The binder covers a patch of an Actinoplanes ester cyclase where helices, strands and loops meet, mixing aromatic and aliphatic side chains with glutamines, histidines and arginines. It is a nanobody, numbered sequentially rather than by an antibody scheme. All structures and outcomes here are computed predictions, not assay results.

Target: MSIEAFTQLFDEVFTKGDLDAADRLVAAEIVDHQFAPDGSPGRVLTREQFKQFVRMLRAGLPDLRYSVEDATQDGDKVWIRVRARGTDTGTGQFGHPPTGRPVSIDVIDVARFVDGRMVEHWGVPDRFSVLQQVGHHA

Starting binder: QVQLVESGGGLVQAEGSLRLSCLVSGDPFFFANAGWYRQAPGKQREFVARIGMFDEIYYADSVRGRFTISKDNSKKTLYLQMGSLQPEDTAVYYCRLDDEETYWGQGTQVTVSS

Structure prediction before any mutation:
Amino acid sequence: MSIEAFTQLFDEVFTKGDLDAADRLVAAEIVDHQFAPDGSPGRVLTREQFKQFVRMLRAGLPDLRYSVEDATQDGDKVWIRVRARGTDTGTGQFGHPPTGRPVSIDVIDVARFVDGRMVEHWGVPDRFSVLQQVGHHA
Amino acid sequence: QVQLVESGGGLVQAEGSLRLSCLVSGDPFFFANAGWYRQAPGKQREFVARIGMFDEIYYADSVRGRFTISKDNSKKTLYLQMGSLQPEDTAVYYCRLDDEETYWGQGTQVTVSS
């Protein structure tokens, strides 16, 4: 079921850092709309670029972890609300130097699945709250 | 291996303009945070501008409205267009990239004469 696949993506790839799990959970290429918030066409990412994005998130928040709060499936799309948690102790992802402050935000994600693999993604992380929590814009 | 090489610095009169470039070599992931910092003699290195992984742009208050950061992913180049330059903008300007690790360039000198 696609809800299970999306949950495994958050648990195994993002939280545990098992990037090899993406070989079974992510298509060879995906369209990711999170990188085109103005409504322009989504950005095409290879699976390897997707893994690189995960590595960058984890380098900024070395203790990054997600918990699935709610999910539903409508056709080939899964709609999920997750809570992303971590501590700003890595590369200074939200501003240099890293602040050492905790981060906890809601993220709304939608993904389209074909044959158990994600092929298209929309993501809306609460970026404003992250920046307030770390203090670089406060 | 990732390397950052700044160019475009020099001597310019007050109220003048310069465009700094930072060429990224190696195989960087352009979802990385990319930015500019500067260090004047006897001072700590300070933030100037950056582009985040979602293309969000931030400026230090001292340069807002005068400086413009941009990037060209196809050329693997980060830019800083500096306008309305003042003597207090005199510094070594450093390019910085944050992907899985943090990378710094060697810096380019900008000198603004009165």

Each round mutates the best design so far and is judged against it. Residues belong to the binder unless identified as the target's.

Q: Phe29 has no steady contact, Asn33 hydrogen-bonds to the target's Gln93 backbone, and Phe54 in CDR2 rests against target Gln34, Phe35, Phe53 and Arg127. Does p.Phe29Val + p.Asn33Tyr + p.Phe54Asp make binding less effective?

A: Yes, far less effective in the prediction. No reliable binding arrangement emerges, so contacts cannot explain it, though putting a charge beside aromatic rings may contribute.

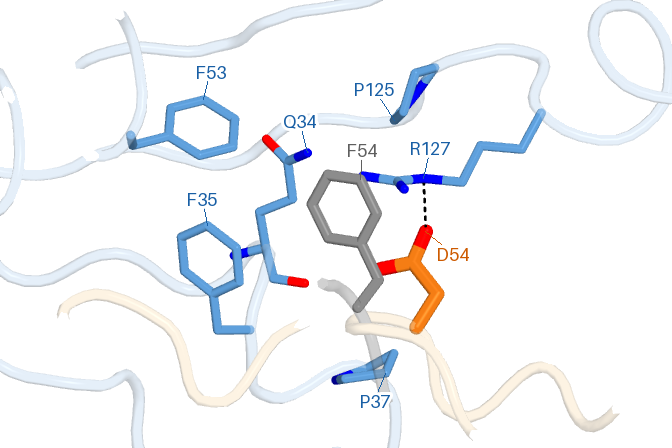
The p.Phe54Asp site, with the old side chain gray, the new one orange, and target residues including Phe35, Phe53 and Arg127 blue. In every panel, a dashed line is a polar contact in that particular model; the text follows the consensus of the predictions, so the two can differ.

Q: Met53, next to Phe54, touches target Phe53, Met56, Leu57 and Gln93. Is p.Met53Leu + p.Phe54Tyr beneficial, detrimental or neutral?

A: Detrimental, as modelled. Tyr54 hydrogen-bonds to target Gln34, but Leu53 loses target Gln93, the binder shifts, and Phe31 gives up much of its packing. The new bond apparently cannot repay that disturbance.

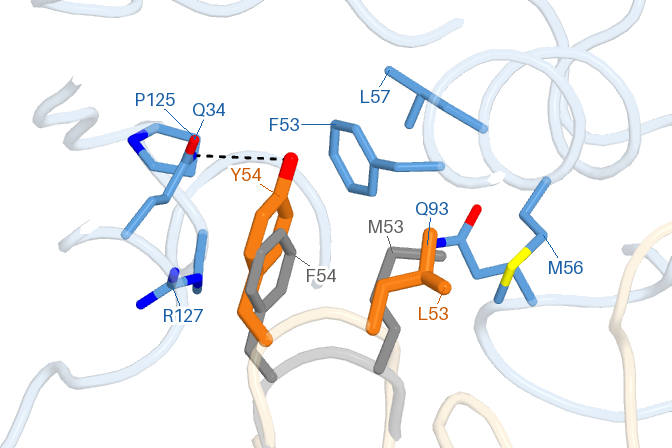
Mutations p.Met53Leu + p.Phe54Tyr beside target Gln34, Phe53 and Met56.

Q: Arg50 in CDR2 hydrogen-bonds to the target's Gln93 backbone, and Arg96 in CDR3 to target His96. If I introduce p.Arg50Gln + p.Arg96Ser, does binding go down?

A: No, predicted binding goes up, and both mutations carry forward. Gln50 keeps the backbone bond and adds one to target His137. Ser96 only grazes target His96, which now bonds with Tyr37 and Asp98, while Glu56 forms a salt bridge with target Arg127. Removing bulky arginines may let neighbouring polar groups engage.

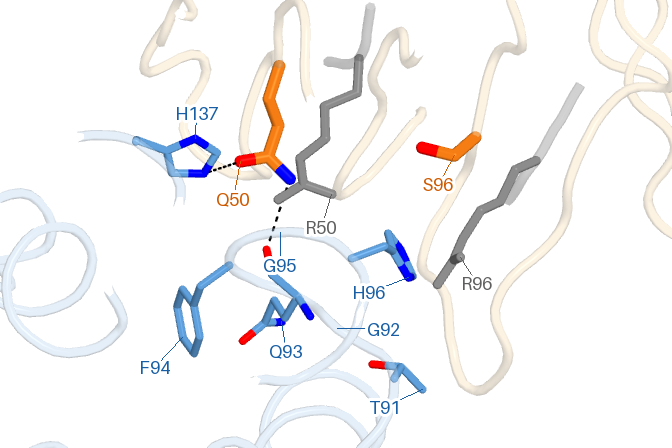
Mutations p.Arg50Gln + p.Arg96Ser with target Gln93, His96 and His137.

Q: Phe54 sits against the target's aromatic patch, and Asp98 bonds to target His96. With p.Phe54Tyr + p.Asp98Tyr, would the binder hold on more firmly?

A: No, far less firmly in the model. Tyr54 retains only target Phe35 and Arg127, and Tyr98 merely brushes target Met56. The binder moves and loses bonds to target Gln93 and His96, a likely source of the damage.

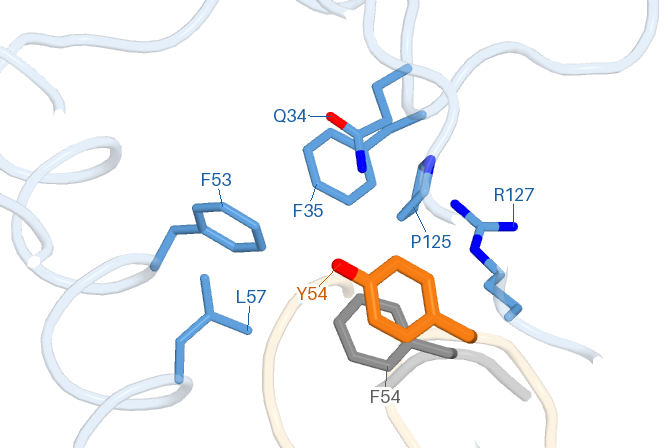
Mutation p.Phe54Tyr near target Phe35 and Arg127, with the old binder overlaid on the new pose.

Q: Gln50 bonds to target Gln93 and His137, and Glu56 pairs with target Arg127. Would p.Gln50Arg + p.Glu56Ser count as affinity-maturing?

A: No, it erodes predicted affinity. The binder repositions, and Arg50 bonds to the target's Thr91 backbone instead. Uncharged Ser56 cannot keep the salt bridge, which probably adds to the cost.

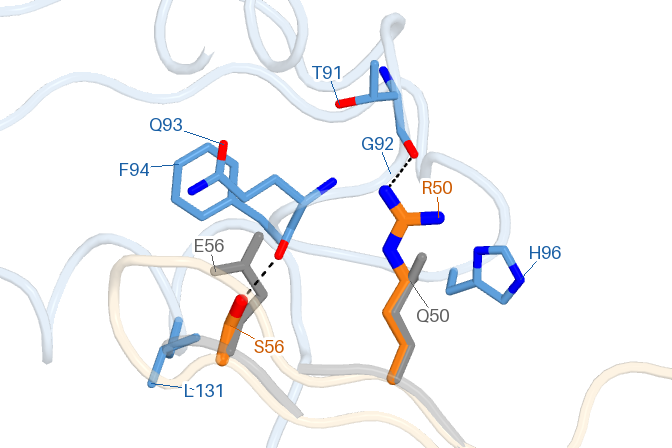
Mutations p.Gln50Arg + p.Glu56Ser near target Thr91 and Gln93, with the old binder overlaid on the new pose.

Q: In CDR2, Asp55 touches target Pro37 and Tyr58 leans on target Leu131. Is p.Asp55Glu + p.Tyr58Arg worth it?

A: Probably not; binding is predicted to fall sharply. Glu55 finds no lasting partner, and Arg58 turns to target Gly95 and His96. Losing a hydrophobic contact, along with backbone bonds as the binder shifts, may explain it.

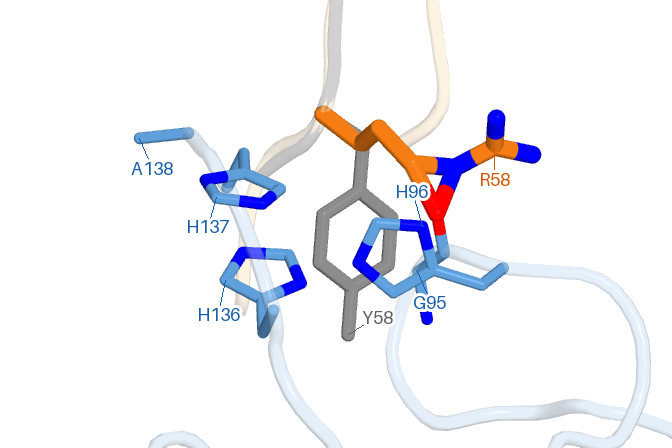
Mutation p.Tyr58Arg near target Gly95 and His96, with the old binder overlaid on the new pose.

Q: Glu56 pairs with target Arg127, while Asp99 and Glu101 in CDR3 only skim the target around Thr91. Does p.Glu56Asp + p.Asp99Leu + p.Glu101Gly make binding less effective?

A: Yes, less effective, as computed. Asp56 loses the salt bridge, Leu99 grazes target Met56 and Ala59, and Gly101 has no stable contact. Aspartate keeps the charge but may be too short to reach.

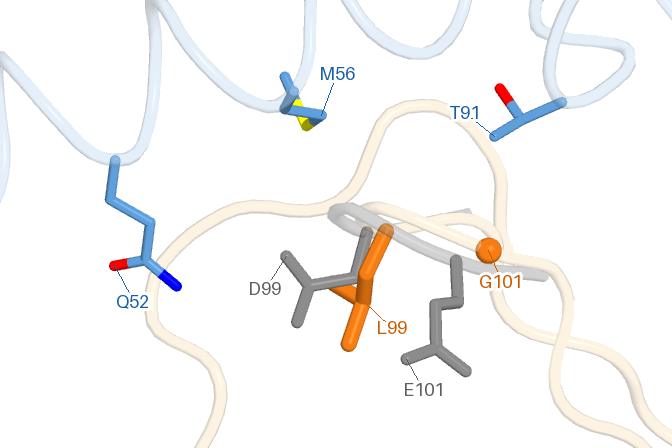
Mutations p.Asp99Leu + p.Glu101Gly with target Gln52, Met56 and Thr91.

Q: Phe54 meets the aromatic patch, while Glu56 and Glu100 pair with target Arg127 and Arg55, respectively. Which label fits p.Phe54Gln + p.Glu56Gln + p.Glu100Val: beneficial, detrimental or neutral?

A: Strongly detrimental in the prediction, with no trustworthy placement of the binder. Removing the ring and both charges plausibly takes away too much support at once.

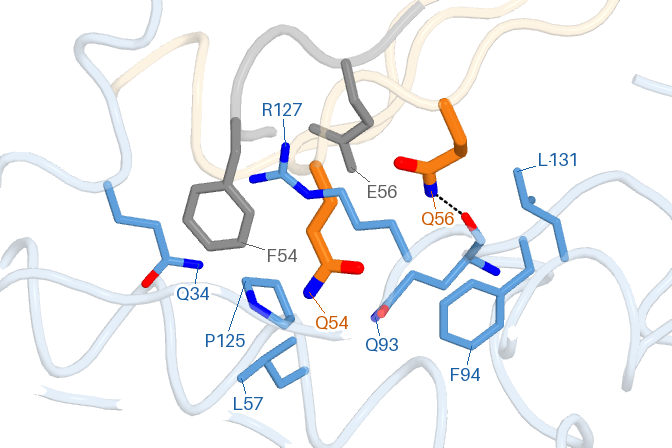
Mutations p.Phe54Gln + p.Glu56Gln with target Gln34, Arg127 and Leu131.

Q: Phe54 touches target Arg127 as well as the aromatic patch, and Glu101 grazes target Thr91. If I introduce p.Phe54Asp + p.Glu101His, does binding go down?

A: Yes, predicted binding drops. Asp54 forms a salt bridge with target Arg127 but abandons target Gln34, Phe35 and Phe53, and His101 has no steady partner. A charge pair seems a poor substitute for the ring's packing.

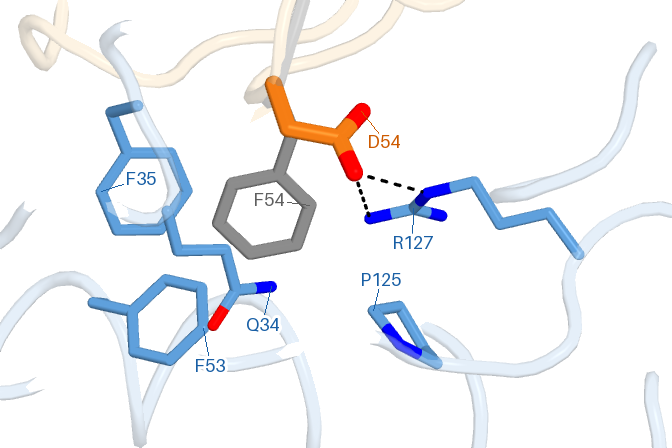
Mutation p.Phe54Asp among target Phe35, Phe53 and Arg127.

Q: Phe30 in CDR1 lies on target Arg43 and Leu45, Tyr58 meets target Leu131, and Asp99 makes only glancing contacts. Is p.Phe30Ile + p.Tyr58Ser + p.Asp99His worth trying?

A: Probably not; a large fall in binding is expected. Ile30 keeps only target Arg43, while Ser58 and His99 hardly reach the surface. Lost packing against both target leucines is the likely cause.

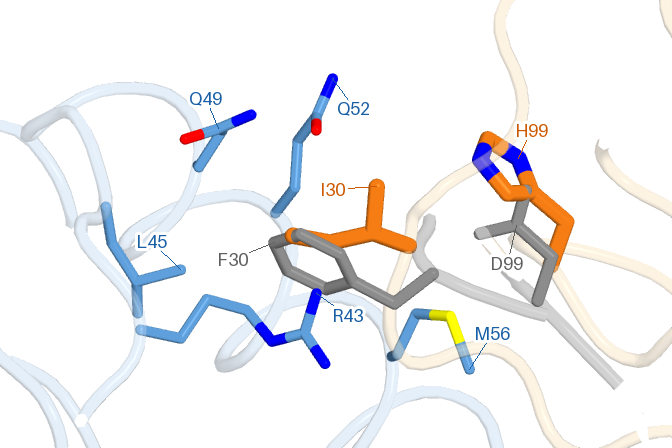
Mutations p.Phe30Ile + p.Asp99His with target Arg43, Leu45 and Met56.

Q: Phe30 covers target Arg43 and Leu45, and Tyr59 in CDR2 brushes target His137. With p.Phe30Trp + p.Tyr59Thr, would the binder hold on more firmly?

A: No, about as firmly as before in the model, so neither mutation is kept. Trp30 keeps target Arg43 but not Leu45, and Thr59 stays marginal. Met53 regains target Met56, perhaps offsetting the loss.

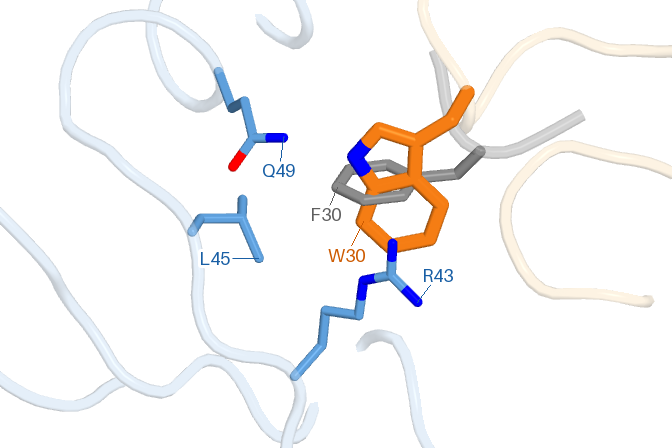
Mutation p.Phe30Trp beside target Arg43, Leu45 and Gln49.

Q: Phe29 lacks a steady partner, Phe54 covers the aromatic patch, and Glu100 pairs with target Arg55. Would p.Phe29Leu + p.Phe54Thr + p.Glu100Asp mature affinity?

A: No, it severely erodes computed affinity. Leu29 gains target Arg43, Gln49 and Gln52, but Thr54 touches only target Gln34, and Asp100 loses the salt bridge. Shortening these last two side chains probably outweighs the gain.

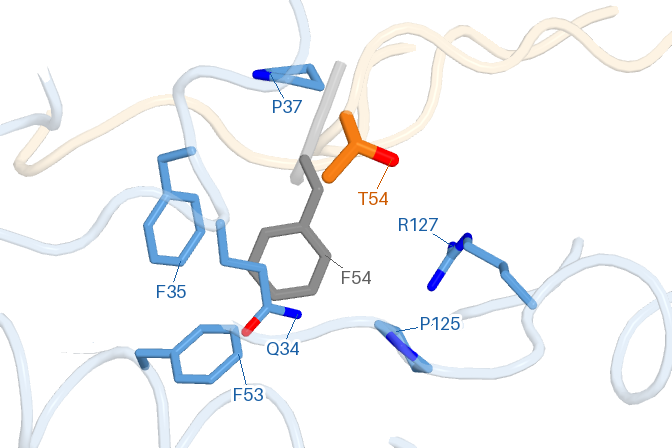
Mutation p.Phe54Thr with target Gln34, Phe35 and Phe53.

Q: Phe31 in CDR1 currently has no steady contact, Tyr58 rests on target Leu131, and Asp99 skims target Met56 and its surroundings. Is p.Phe31Met + p.Tyr58Phe + p.Asp99Leu worth it?

A: Probably, yes. A gain in binding is predicted, and all three carry forward. Met31 nestles among target Phe35, Gln49, Gln52, Phe53 and Met56. Phe58 meets target Phe94, Leu131 and His136, and Leu99 meets target Met56. Broader nonpolar packing seems to outweigh Asn33 losing target Gln93, though no single mutation can take the credit.

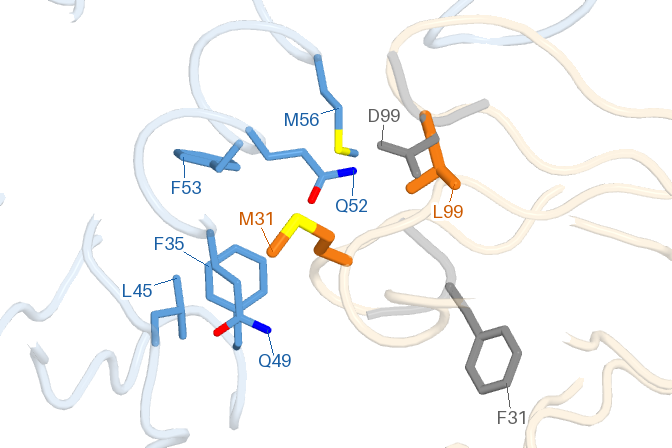
Mutations p.Phe31Met + p.Asp99Leu near target Phe35 and Met56, with the old binder overlaid on the new pose.

Q: Phe58 touches target Phe94, Leu131 and His136, while Ser96 has no lasting contact. If I introduce p.Phe58Val + p.Ser96Arg, does binding go down?

A: Yes, modelled binding drops. Val58 keeps only target His136. Arg96 bonds to target His96, but Tyr37 loses its bond there, suggesting that arginine disturbs its neighbours.

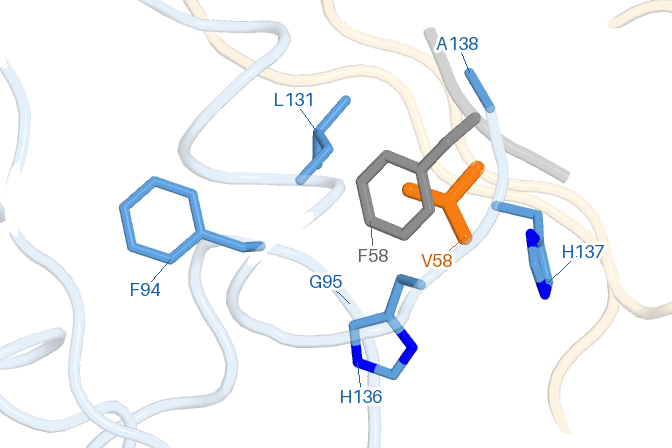
Mutation p.Phe58Val with target Phe94, Leu131 and His136.

Q: Asn33 in CDR1 now only grazes target Gln93, and Phe58 still lies against target Phe94, Leu131 and His136. With p.Asn33Glu + p.Phe58Val, would the binder hold on more firmly?

A: Yes, more firmly in the prediction, and both are kept. Glu33 lies along target Gln93 and forms a salt bridge with target Arg127, while Val58 touches target Leu131 and His136. Gln50 adds a bond to the target's Gly95 backbone. Since valine also appears in the previous round's loss, its companion mutation probably makes the difference.

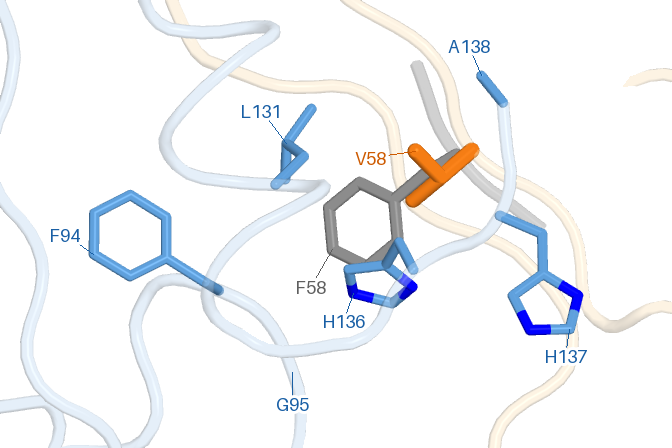
Mutation p.Phe58Val beside target Leu131, His136 and His137.

Q: Phe30 touches target Phe35, Arg43 and Leu45, Phe54 spans the aromatic patch and target Pro125, and Leu99 brushes target Met56 and Ala59. Would p.Phe30Glu + p.Phe54Tyr + p.Leu99Arg mature affinity?

A: No, predicted affinity erodes badly. Glu30 pairs with target Arg43 and Tyr54 bonds to target Gln34, while Arg99 remains peripheral. These polar gains apparently cannot replace the packing that CDR1 loses.

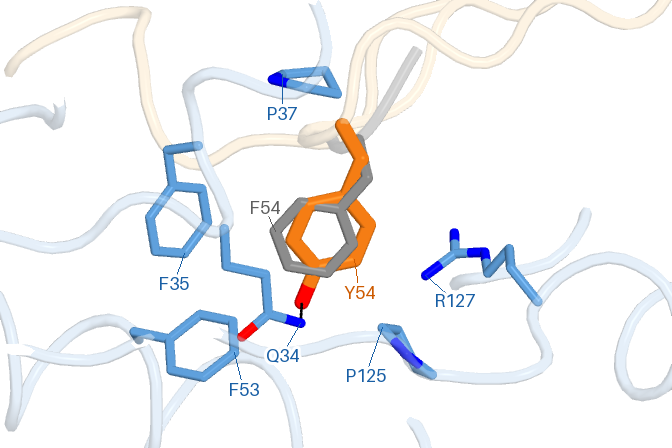
Mutation p.Phe54Tyr with target Gln34, Phe35 and Pro125.

Q: Glu33 and Glu56 both pair with target Arg127, and Ser96 grazes target His96. Does p.Glu33Ser + p.Glu56Asp + p.Ser96Arg make binding less effective?

A: Yes, far less effective, as modelled. Ser33 has no stable contact, Asp56 only skims target Gln93 and Phe94, and Arg96 leans on target His96. Losing both salt bridges is a likely cause.

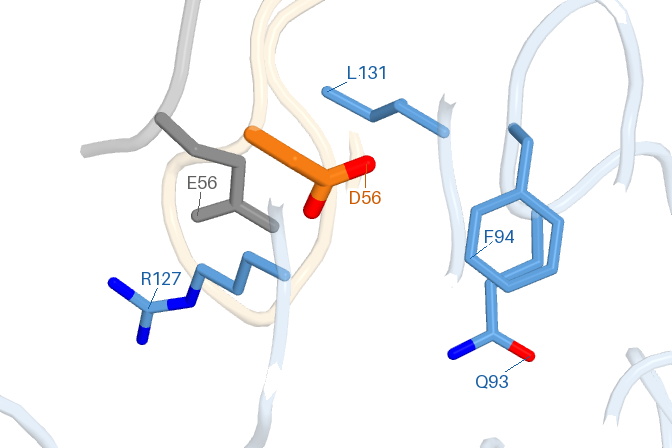
Mutation p.Glu56Asp with target Gln93, Phe94 and Arg127.

Q: Glu33 engages target Gln93 and Arg127, and Phe54 covers the aromatic patch. Is p.Glu33Asp + p.Phe54Pro beneficial, detrimental or neutral?

A: Highly detrimental, as computed. Asp33 preserves both contacts, but Pro54 reaches only target Pro37. That points to the missing aromatic ring, or to proline constraining the loop.

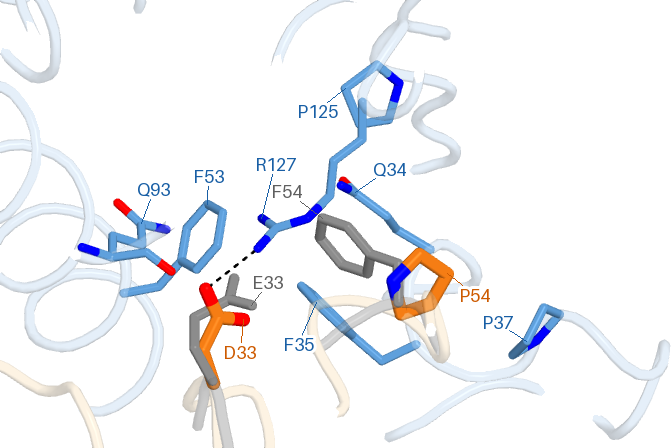
Mutations p.Glu33Asp + p.Phe54Pro with target Pro37, Gln93 and Arg127.

The best design overall carries p.Phe31Met + p.Asn33Glu + p.Arg50Gln + p.Tyr58Val + p.Arg96Ser + p.Asp99Leu. It is predicted to bind far better than the start, with a confidently modelled interface.

Final binder: QVQLVESGGGLVQAEGSLRLSCLVSGDPFFMAEAGWYRQAPGKQREFVAQIGMFDEIVYADSVRGRFTISKDNSKKTLYLQMGSLQPEDTAVYYCSLDLEETYWGQGTQVTVSS

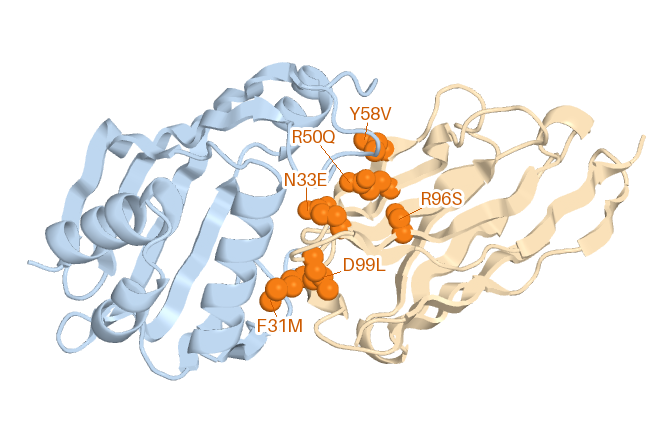
The final complex, with the target pale blue, the binder pale orange, and side chains that differ from the start as orange spheres.

Q: What does this target want from a binder?

A: The predictions favor nonpolar packing around target Phe35, Leu45 and Phe53, supplied by Phe30, Met31, Met53 and Phe54. Every round replacing Phe54 fares worse, even with tyrosine, although other mutations always accompany it. Position 58 appears to suit a hydrophobic side chain near target Leu131, and it need not be aromatic.

They also favor glutamates at 33 and 56 facing target Arg127, and at 100 facing target Arg55. Gln50 together with a small Ser96 suits the target loop from Gln93 to His96, where Tyr37 and Asp98 add hydrogen bonds. The predictions argue against arginine at 50, 58 or 96, against shortening Glu56 or Glu100, and against trading hydrophobic packing for an isolated polar bond.